The target is tRNA-specific adenosine deaminase from Candidatus Westeberhardia cardiocondylae.

Target sequence: MKMNILCSDEFWMYRAIRLAYYAEYEGEVPVGSIITLNNEVIGEGWNCSIKNSDPSSHAEIVSLRQGGKYINNYRLLQTTMYVTLEPCIMCMGAIIHARVERLVFGAENSKKNGVVKILLSLSNILEINHNINITSGVLEKLCSLQLKNFFRQIRCKIKTIFYW

Starting nanobody, numbered sequentially along the chain: QVQLVESGGGLVQAGGSLRLSCTASGRIPPPRTYAWFRQAPGKEREFLATVATNPGPTYYMDSVKGRFTISRDKGKNTVYLQMDSLKPEDTAVYYCTATVGGEPLGDYWGQGTQVTVSS

Modelled complex:
């Protein structure tokens, strides 16, 4: 029996959260990313920066690479990216360059001003010729707590080691 | 191979309550994420609620928030869905799912339990 699942933003973000848990299991910052086309997954990614010794190996980049291979094209037209944390400036550049149509994210990046907001305010100056539809706050509390818990655990381990 | 078994479904009058259980037949290594879905006749299966394994934050879709409560029994590999203030539109087959932290593509699903809410 084929399973028909309602493909809501919340369902896809739930799937991205599961990928973020996989990153956390690997000792990475828990960020997960899914790219869909016509309600099908074409790319999945999780943060792999430490494992790969690669500062660009973010969830968004990993999922973009898979998506490009899946459709055999570096332009991912009519796609939606679901990511558990607001993308950084590097990932936003890649998302825009890939021509992703819609970006959905859960938690805002609390370290600095929202990069998404900054890039949108500068789009005329930078002559960005791709409009991206932004949706934020999907499963935000769960995404934020996942990050908060991870960093709390890291701080506890660092304190324990340095106490000796 | 892990099997999930849902139980606790049945026929209930509107305004009533039911408590669904989901028990794994084998070991599911941590971390585990549990979720409940439902599928009404002629409709697509919809995501309802999830609970993370550690720590255990919960999330509920607006359609069930405040009426449904997801919880788990740490010692028995069991997750529950307490359903209060049931409405006829809650009539559906209810499914639980579990995801192992090291298997991003793998889902374990139960066979479902029928909940019927009469007016």
């Amino acid at each position: 029996m084929k399973m028909n699942i309602l493909c809501s933003d919340e369902f896809w973000m739930y799937r991205a959260i599961r990928l973020a848990y996989y990153a956390e299991y690997e000792g990475e910052v828990p960020v997960g990313s899914i790219i869909t086309l016509n309600n099908e997954v074409i790319g999945e990614g999780w943060n792999c920066s430490i494992k790969n010794s690669d500062p660009s190996s973010h969830a968004e980049i990993v999922s973009l690479r898979q998506g490009g291979k899946y459709i055999n094209n570096y332009r991912l037209l009519q796609t939606t990216m679901y990511v558990t944390l607001e993308p950084c400036i590097m990932c936003m550049g890649a998302i825009i360059h890939a021509r992703v149509e819609r970006l959905v994210f859960g938690a805002e990046n609390s370290k600095k001003n929202g990069v998404v907001k900054i890039l949108l305010s500068l789009s005329n100056i930078l002559e960005i010729n791709h409009n991206i539809n932004i949706t934020s706050g999907v499963l935000e509390k769960l995404c934020s707590l996942q990050l908060k818990n991870f960093f709390r655990q890291i701080r506890c381990k660092i304190k324990t080691i340095f106490y000796w | 191979q892990v099997q999930l078994v849902e139980s606790g479904g049945g026929l209930v009058q509107a305004g009533g309550s039911l408590r669904l259980s989901c028990t794994a037949s084998g070991r599911i290594p941590p971390p585990r994420t549990y979720a409940w879905f439902r599928q009404a006749p002629g409709k697509e299966r919809e995501f309802l609620a999830t609970v993370a394994t550690n720590p255990g934050p919960t999330y509920y879709m607006d359609s069930v928030k405040g009426r449904f409560t997801i919880s788990r029994d740490k010692g028995k590999n069991t997750v529950y869905l307490q359903m209060d203030s049931l409405k006829p539109e809650d009539t559906a087959v209810y499914y639980c799912t579990a995801t192992v932290g090291g298997e991003p593509l793998g889902d374990y699903w139960g066979q479902g339990t029928q909940v019927t809410v009469s007016s």

All structures and effects on binding described here were computed, not measured.

## Mutant 1: P104F

P104F, in the binder's CDR3, was predicted to diminish binding sharply. The proline had rested against target L19 and Y22, whereas the mutant could not be placed on the target reliably. A phenyl ring may have been too bulky here, but there were no dependable contacts to test that idea.

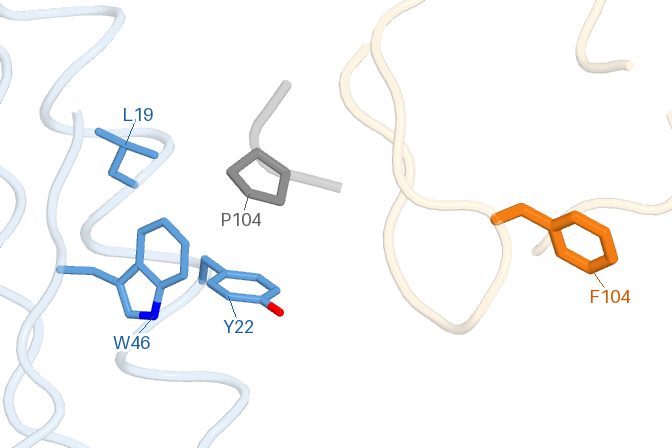
P104F near target L19, Y22 and W46, with the mutant laid onto the earlier pose (old side chain gray, new orange, target residues blue). Each close-up shows one of several predicted models, with close polar atoms joined by dashes; the text goes by what most predictions agree on, which may be fewer bonds.

## Mutant 2: T50N

The calculation strongly disfavored T50N in CDR2. The threonine had packed against target Y14, and with asparagine no trustworthy binding mode emerged. Trading a compact, branched side chain for a polar amide plausibly spoiled the fit against that ring.

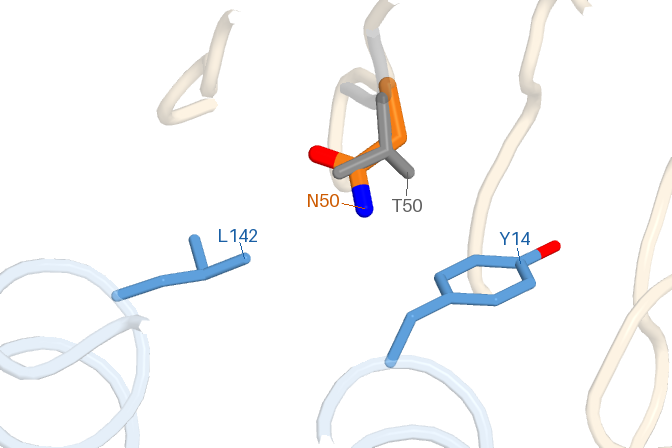
T50N beside target Y14 and L142, with the mutant laid onto the earlier pose.

## Mutant 3: G102D

G102D in CDR3 was expected to hurt, though with some doubt. The glycine had only grazed target Y22, and the aspartate lay against Y25, an aromatic neighbor offering no positive charge. Other contacts formed, but binder framework residues E44 and R45 lost part of their hold on the target's N-terminal loop, including a backbone hydrogen bond to N4. The starting sequence remained the working design.

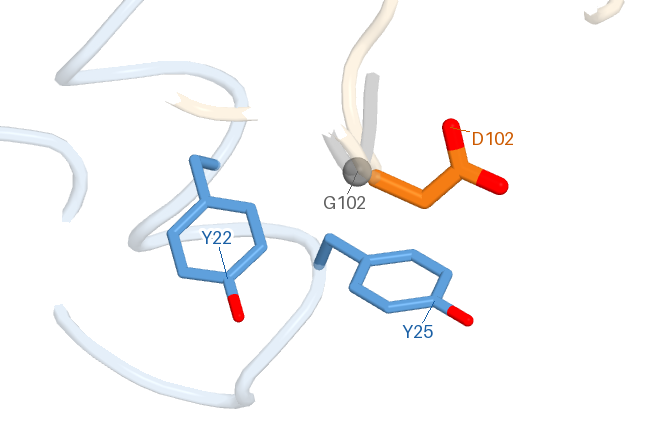
G102D with target Y22 and Y25.

## Mutant 4: P57V

P57V in CDR2 was predicted to boost binding, and it entered the working design. Valine kept the proline's contacts with target L142 and L145 and also reached K141. Its branched hydrocarbon probably suited this leucine-rich helical surface. Elsewhere, binder R32 gained a salt bridge to target E24, binder T33 hydrogen-bonded to Y14 and binder T50 touched L142, while binder A52 left Y21. The benefit may therefore have extended beyond the edited site.

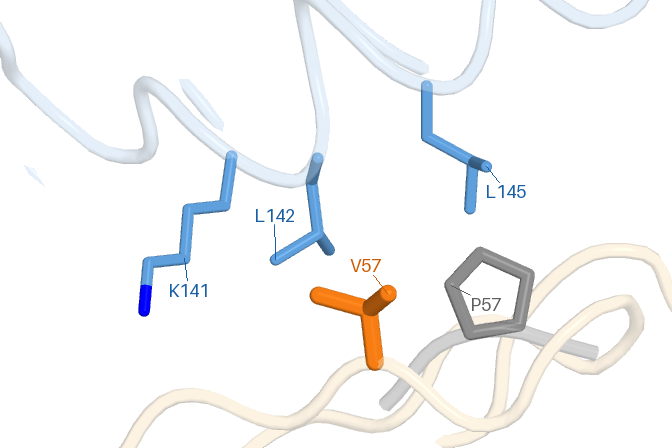
P57V with target K141, L142 and L145.

## Mutant 5: P55Y

P55Y, also in CDR2, was expected to hurt considerably. Proline had sat against target L145, but the tyrosine lost that contact and merely brushed N149 and R152. New framework contacts with target L6, S8 and F11 evidently did not compensate. The small, rigid proline may have served both the packing and the shape of the loop.

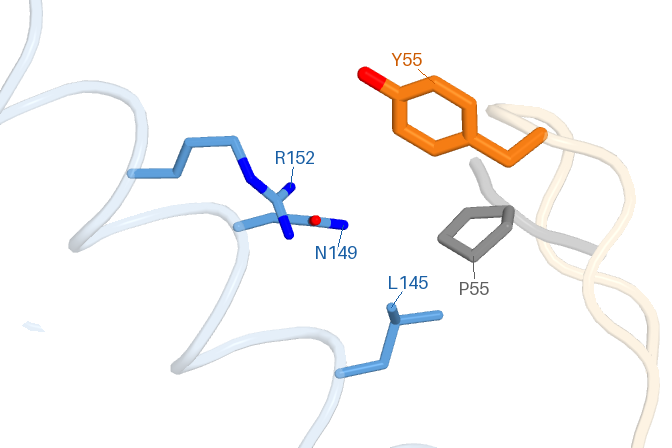
P55Y with target L145, N149 and R152.

## Mutant 6: D107E

The calculation favored D107E in CDR3, and the edit was carried forward. Aspartate had formed a salt bridge with target R18 alone, whereas glutamate paired with both R15 and R18. The extra methylene presumably gave the acid enough reach for two arginines on the same helical face. Binder L105 also settled against R18, although the recently gained contacts of binder T33 and T50 were lost.

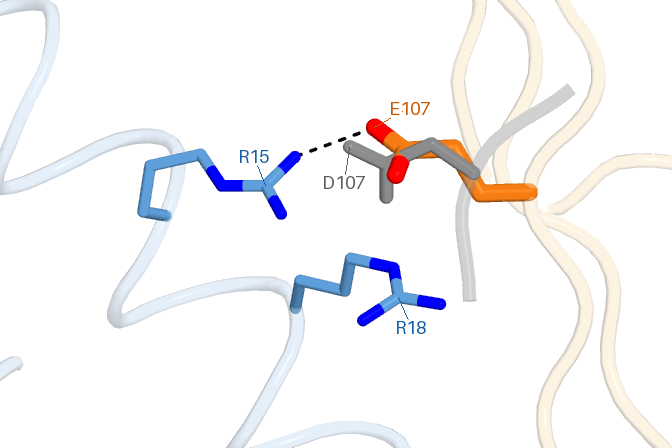
D107E with target R15 and R18.

## Mutant 7: T33D

With T33D in CDR1, predicted binding fell steeply. Threonine had packed on target Y21, while aspartate hydrogen-bonded to both Y14 and Y21. Those bonds may not have repaid the cost of drawing a charged group out of water and placing it between aromatic residues. The framework also slipped along the target's N-terminal loop, exchanging contacts at N4 and I5 for ones at C7.

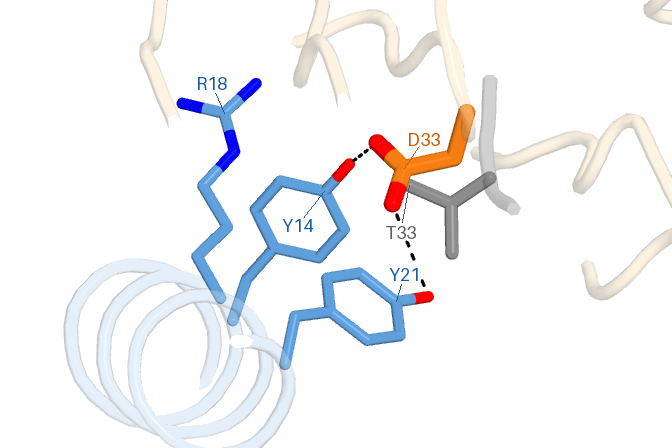
T33D with target Y14, R18 and Y21.

## Mutant 8: P55Y

P55Y, now made in the working design that carried D107E, was again disfavored by the calculation, though less severely. This time tyrosine retained the proline's contact with target L145, packed on N149 and hydrogen-bonded to R152. However, binder N54 lost its backbone hydrogen bond to target N149, and binder Y59 lost its bond to target E10. A richer set of local contacts seemingly came at the expense of the surrounding loop.

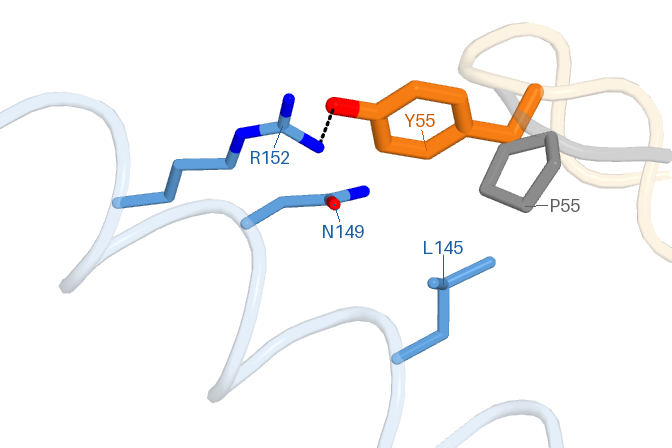
P55Y with target L145, N149 and R152.

## Mutant 9: G101L and P104G

Together, the CDR3 edits G101L and P104G were expected to help, and both joined the working design. Neither position had held a steady contact just beforehand. The new leucine packed against target Y21, Y22 and Y25, a good hydrophobic match for three aromatic rings, while the new glycine only skimmed Y22.

Binder L105 also gained target L19, and binder E103 no longer sat near the like-charged target E26, although binder Y59's hydrogen bond to E10 was lost. Glycine may have let the loop rearrange, but the pairing left each edit's share unknown.

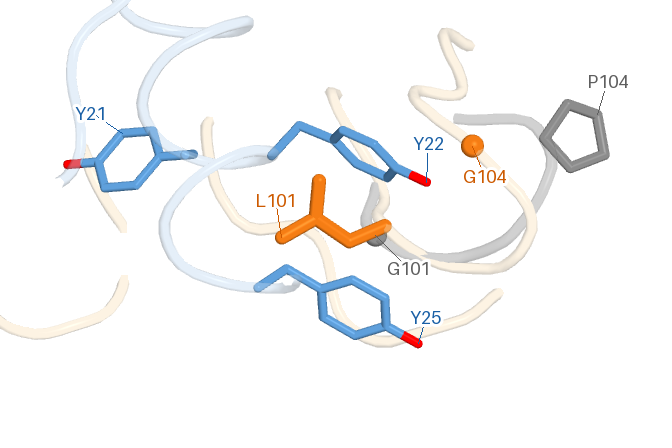
G101L and P104G near target Y21, Y22 and Y25, with the old binder laid onto the new pose.

## Mutant 10: R32Y

R32Y in CDR1 was predicted to diminish binding. Both side chains packed on target Y21, but only arginine formed a salt bridge with E24. With no other contact changes evident, the missing charge pair was the simplest explanation.

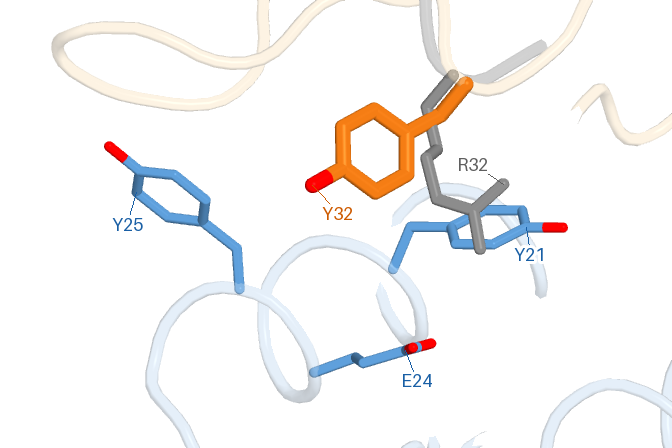
R32Y with target Y21, E24 and Y25.

## Mutant 11: T50A

T50A was heavily disfavored by the calculation. Alanine lost the threonine's contact with target Y14 and touched L142 instead, while the binder shifted and its framework let go of target N4. Since asparagine had also fared badly, this CDR2 site appeared to depend on threonine's particular size and shape.

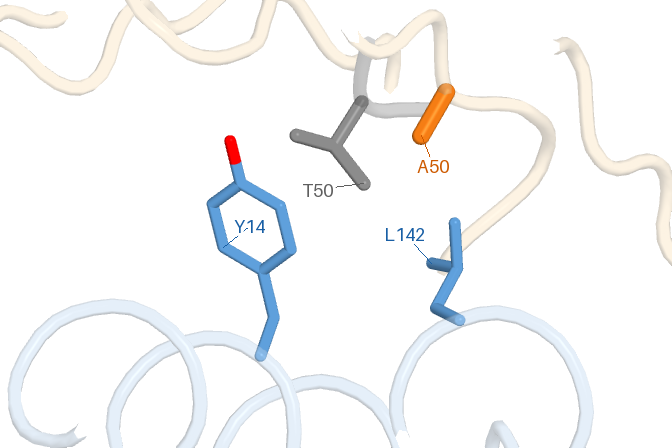
T50A with target Y14 and L142.

## Mutant 12: E107M

E107M was expected to hurt substantially. In the working design, the glutamate had bridged to target R15 and lain against R18. Methionine packed on both arginines and on Y14 but could form no salt bridge, and the framework again lost its bond to target N4. Added nonpolar contact appeared to be a poor substitute for charge at this basic patch.

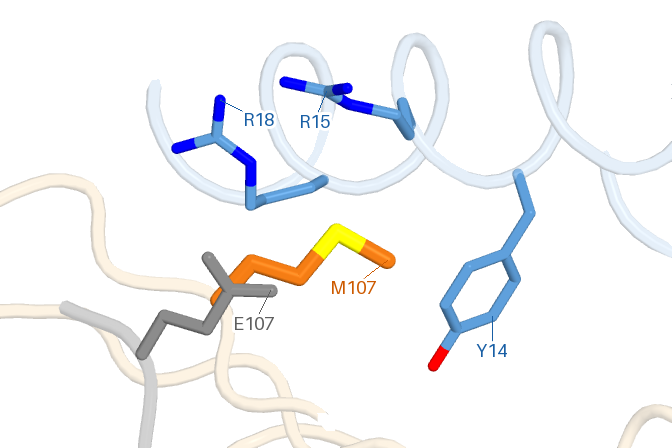
E107M with target Y14, R15 and R18.

## Mutant 13: Y59R and G102A

Combining Y59R in CDR2 with G102A in CDR3 was predicted to diminish binding greatly. The tyrosine had packed on target E10, L139 and L142. Arginine made a salt bridge to E10 and kept L139 but lost L142, while alanine at 102 stayed peripheral, grazing target Y22 as well as Y25. The whole binder also shifted. Either the loss of aromatic packing or a stiffer CDR3 could have been responsible.

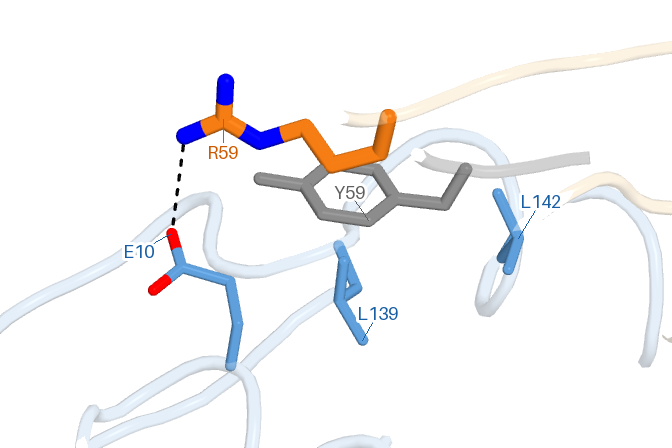
Y59R with target E10, L139 and L142.

## Mutant 14: R32Q and L101P

The calculation disfavored the pair R32Q and L101P. Glutamine stayed on target Y21 but gave up the salt bridge to E24, and proline barely reached Y25 where leucine had engaged three tyrosines. Binder F37 also came off target Y14, and binder L105 off R18. Both edits removed plausible supports, so neither could be blamed alone.

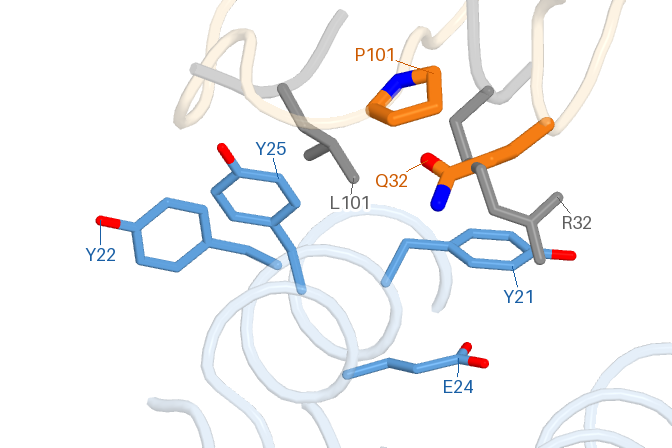
L101P and R32Q with target Y21, Y22, E24 and Y25.

## Mutant 15: L101Y

On its own, L101Y was expected to hurt. Tyrosine kept contact with target Y21 and Y25 and added a hydrogen bond to E24, but it lost Y22. Leucine's branched shape probably fitted among the three rings better than a longer, flat side chain did.

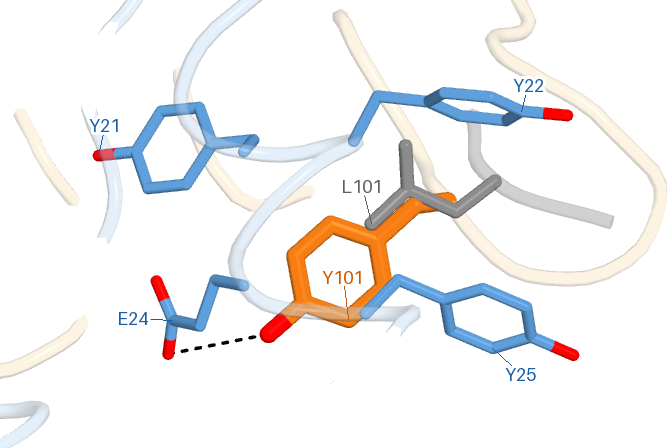
L101Y with target Y21, Y22, E24 and Y25.

## Mutant 16: E107Q

For E107Q, the prediction was a large loss of binding. Glutamine still packed on target R18 and hydrogen-bonded to it, but the salt bridge to R15 disappeared and the binder moved on the target. Because glutamine is nearly the same shape as glutamate, this mutant gave the clearest sign that the negative charge mattered.

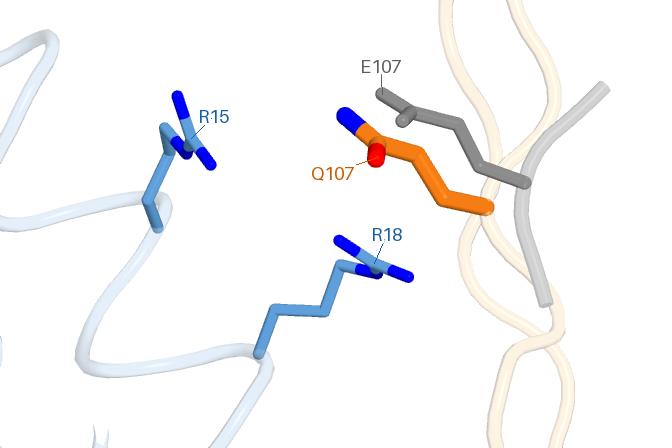
E107Q with target R15 and R18.

## Mutant 17: R32G

R32G was disfavored by the calculation. Without a side chain, position 32 lost the salt bridge to target E24 and scarcely met Y21. Binder L105 also left target R18, while the backbone of binder T33 gained a hydrogen bond to Y14. Every replacement of R32 had removed the same charge pair, consistent with its being useful.

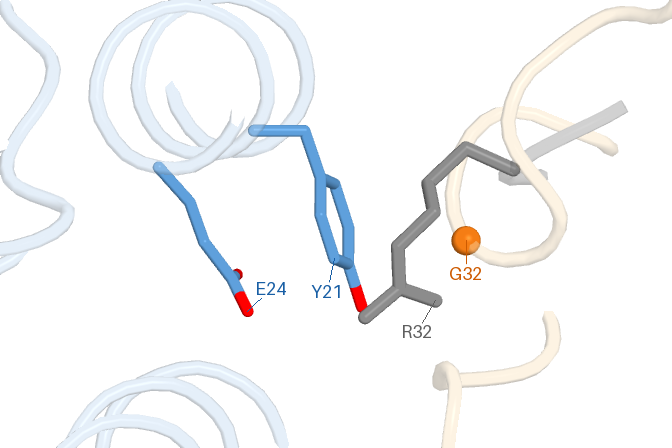
R32G with target Y21 and E24.

## Mutant 18: V57D

V57D was predicted to leave binding about the same, and the working design kept valine. Aspartate lost target L142, retained L145 and hydrogen-bonded to N149, so a polar contact may have offset the lost packing. The framework also let go of target N4 and I5, as it had in several disfavored mutants, suggesting that this slip alone did not explain their outcomes.

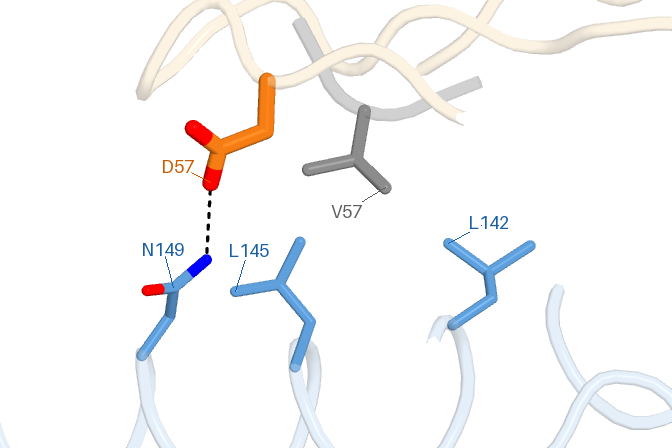
V57D with target L142, L145 and N149.

## The final design

The best design overall carried P57V, G101L, P104G and D107E. It had a confidently modelled interface and was predicted to bind far better than the starting nanobody.

Final sequence: QVQLVESGGGLVQAGGSLRLSCTASGRIPPPRTYAWFRQAPGKEREFLATVATNPGVTYYMDSVKGRFTISRDKGKNTVYLQMDSLKPEDTAVYYCTATVLGEGLGEYWGQGTQVTVSS

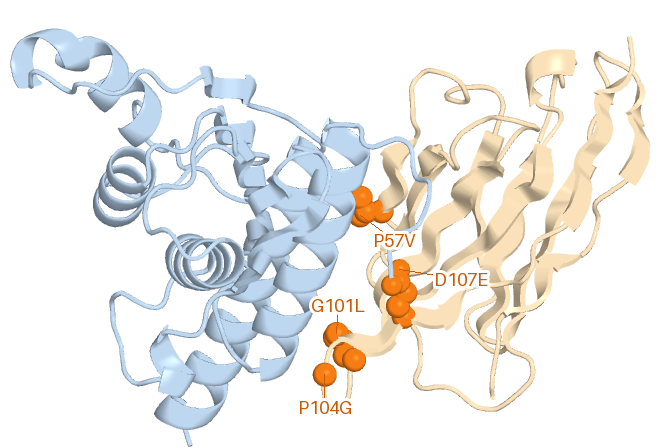
The final complex, with the target pale blue, the binder pale orange and side chains that differ from the start as orange spheres.

## What the predictions favor

The predictions favored a binder that matched both the charges and the aromatic rings of the target helix running from E10 to Y25. Binder position 107 needed an acid for target R15 and R18, with glutamate preferred to aspartate. Position 32 did best with arginine opposite target E24. Leucine suited position 101, among target Y21, Y22 and Y25, accompanied by glycine at 104 and the neighboring L105.

Around target Y14 and Y21, the threonines at binder positions 50 and 33 were best left in place. Binder P55, V57 and Y59 covered the target's L139, L142 and L145 patch, where position 57 also tolerated aspartate. The framework supplied further contacts that were never edited directly: binder F37 and F47 against target F11 and Y14, and binder R45 pairing its backbone with target N4 and L6.

The calculations argued against neutralizing binder positions 32 or 107, introducing aromatic rings at 55, 101 or 104, and placing an acid at 33 or, less certainly, at 102. Extra hydrogen bonds were not enough to improve predicted binding when they displaced close packing or a salt bridge.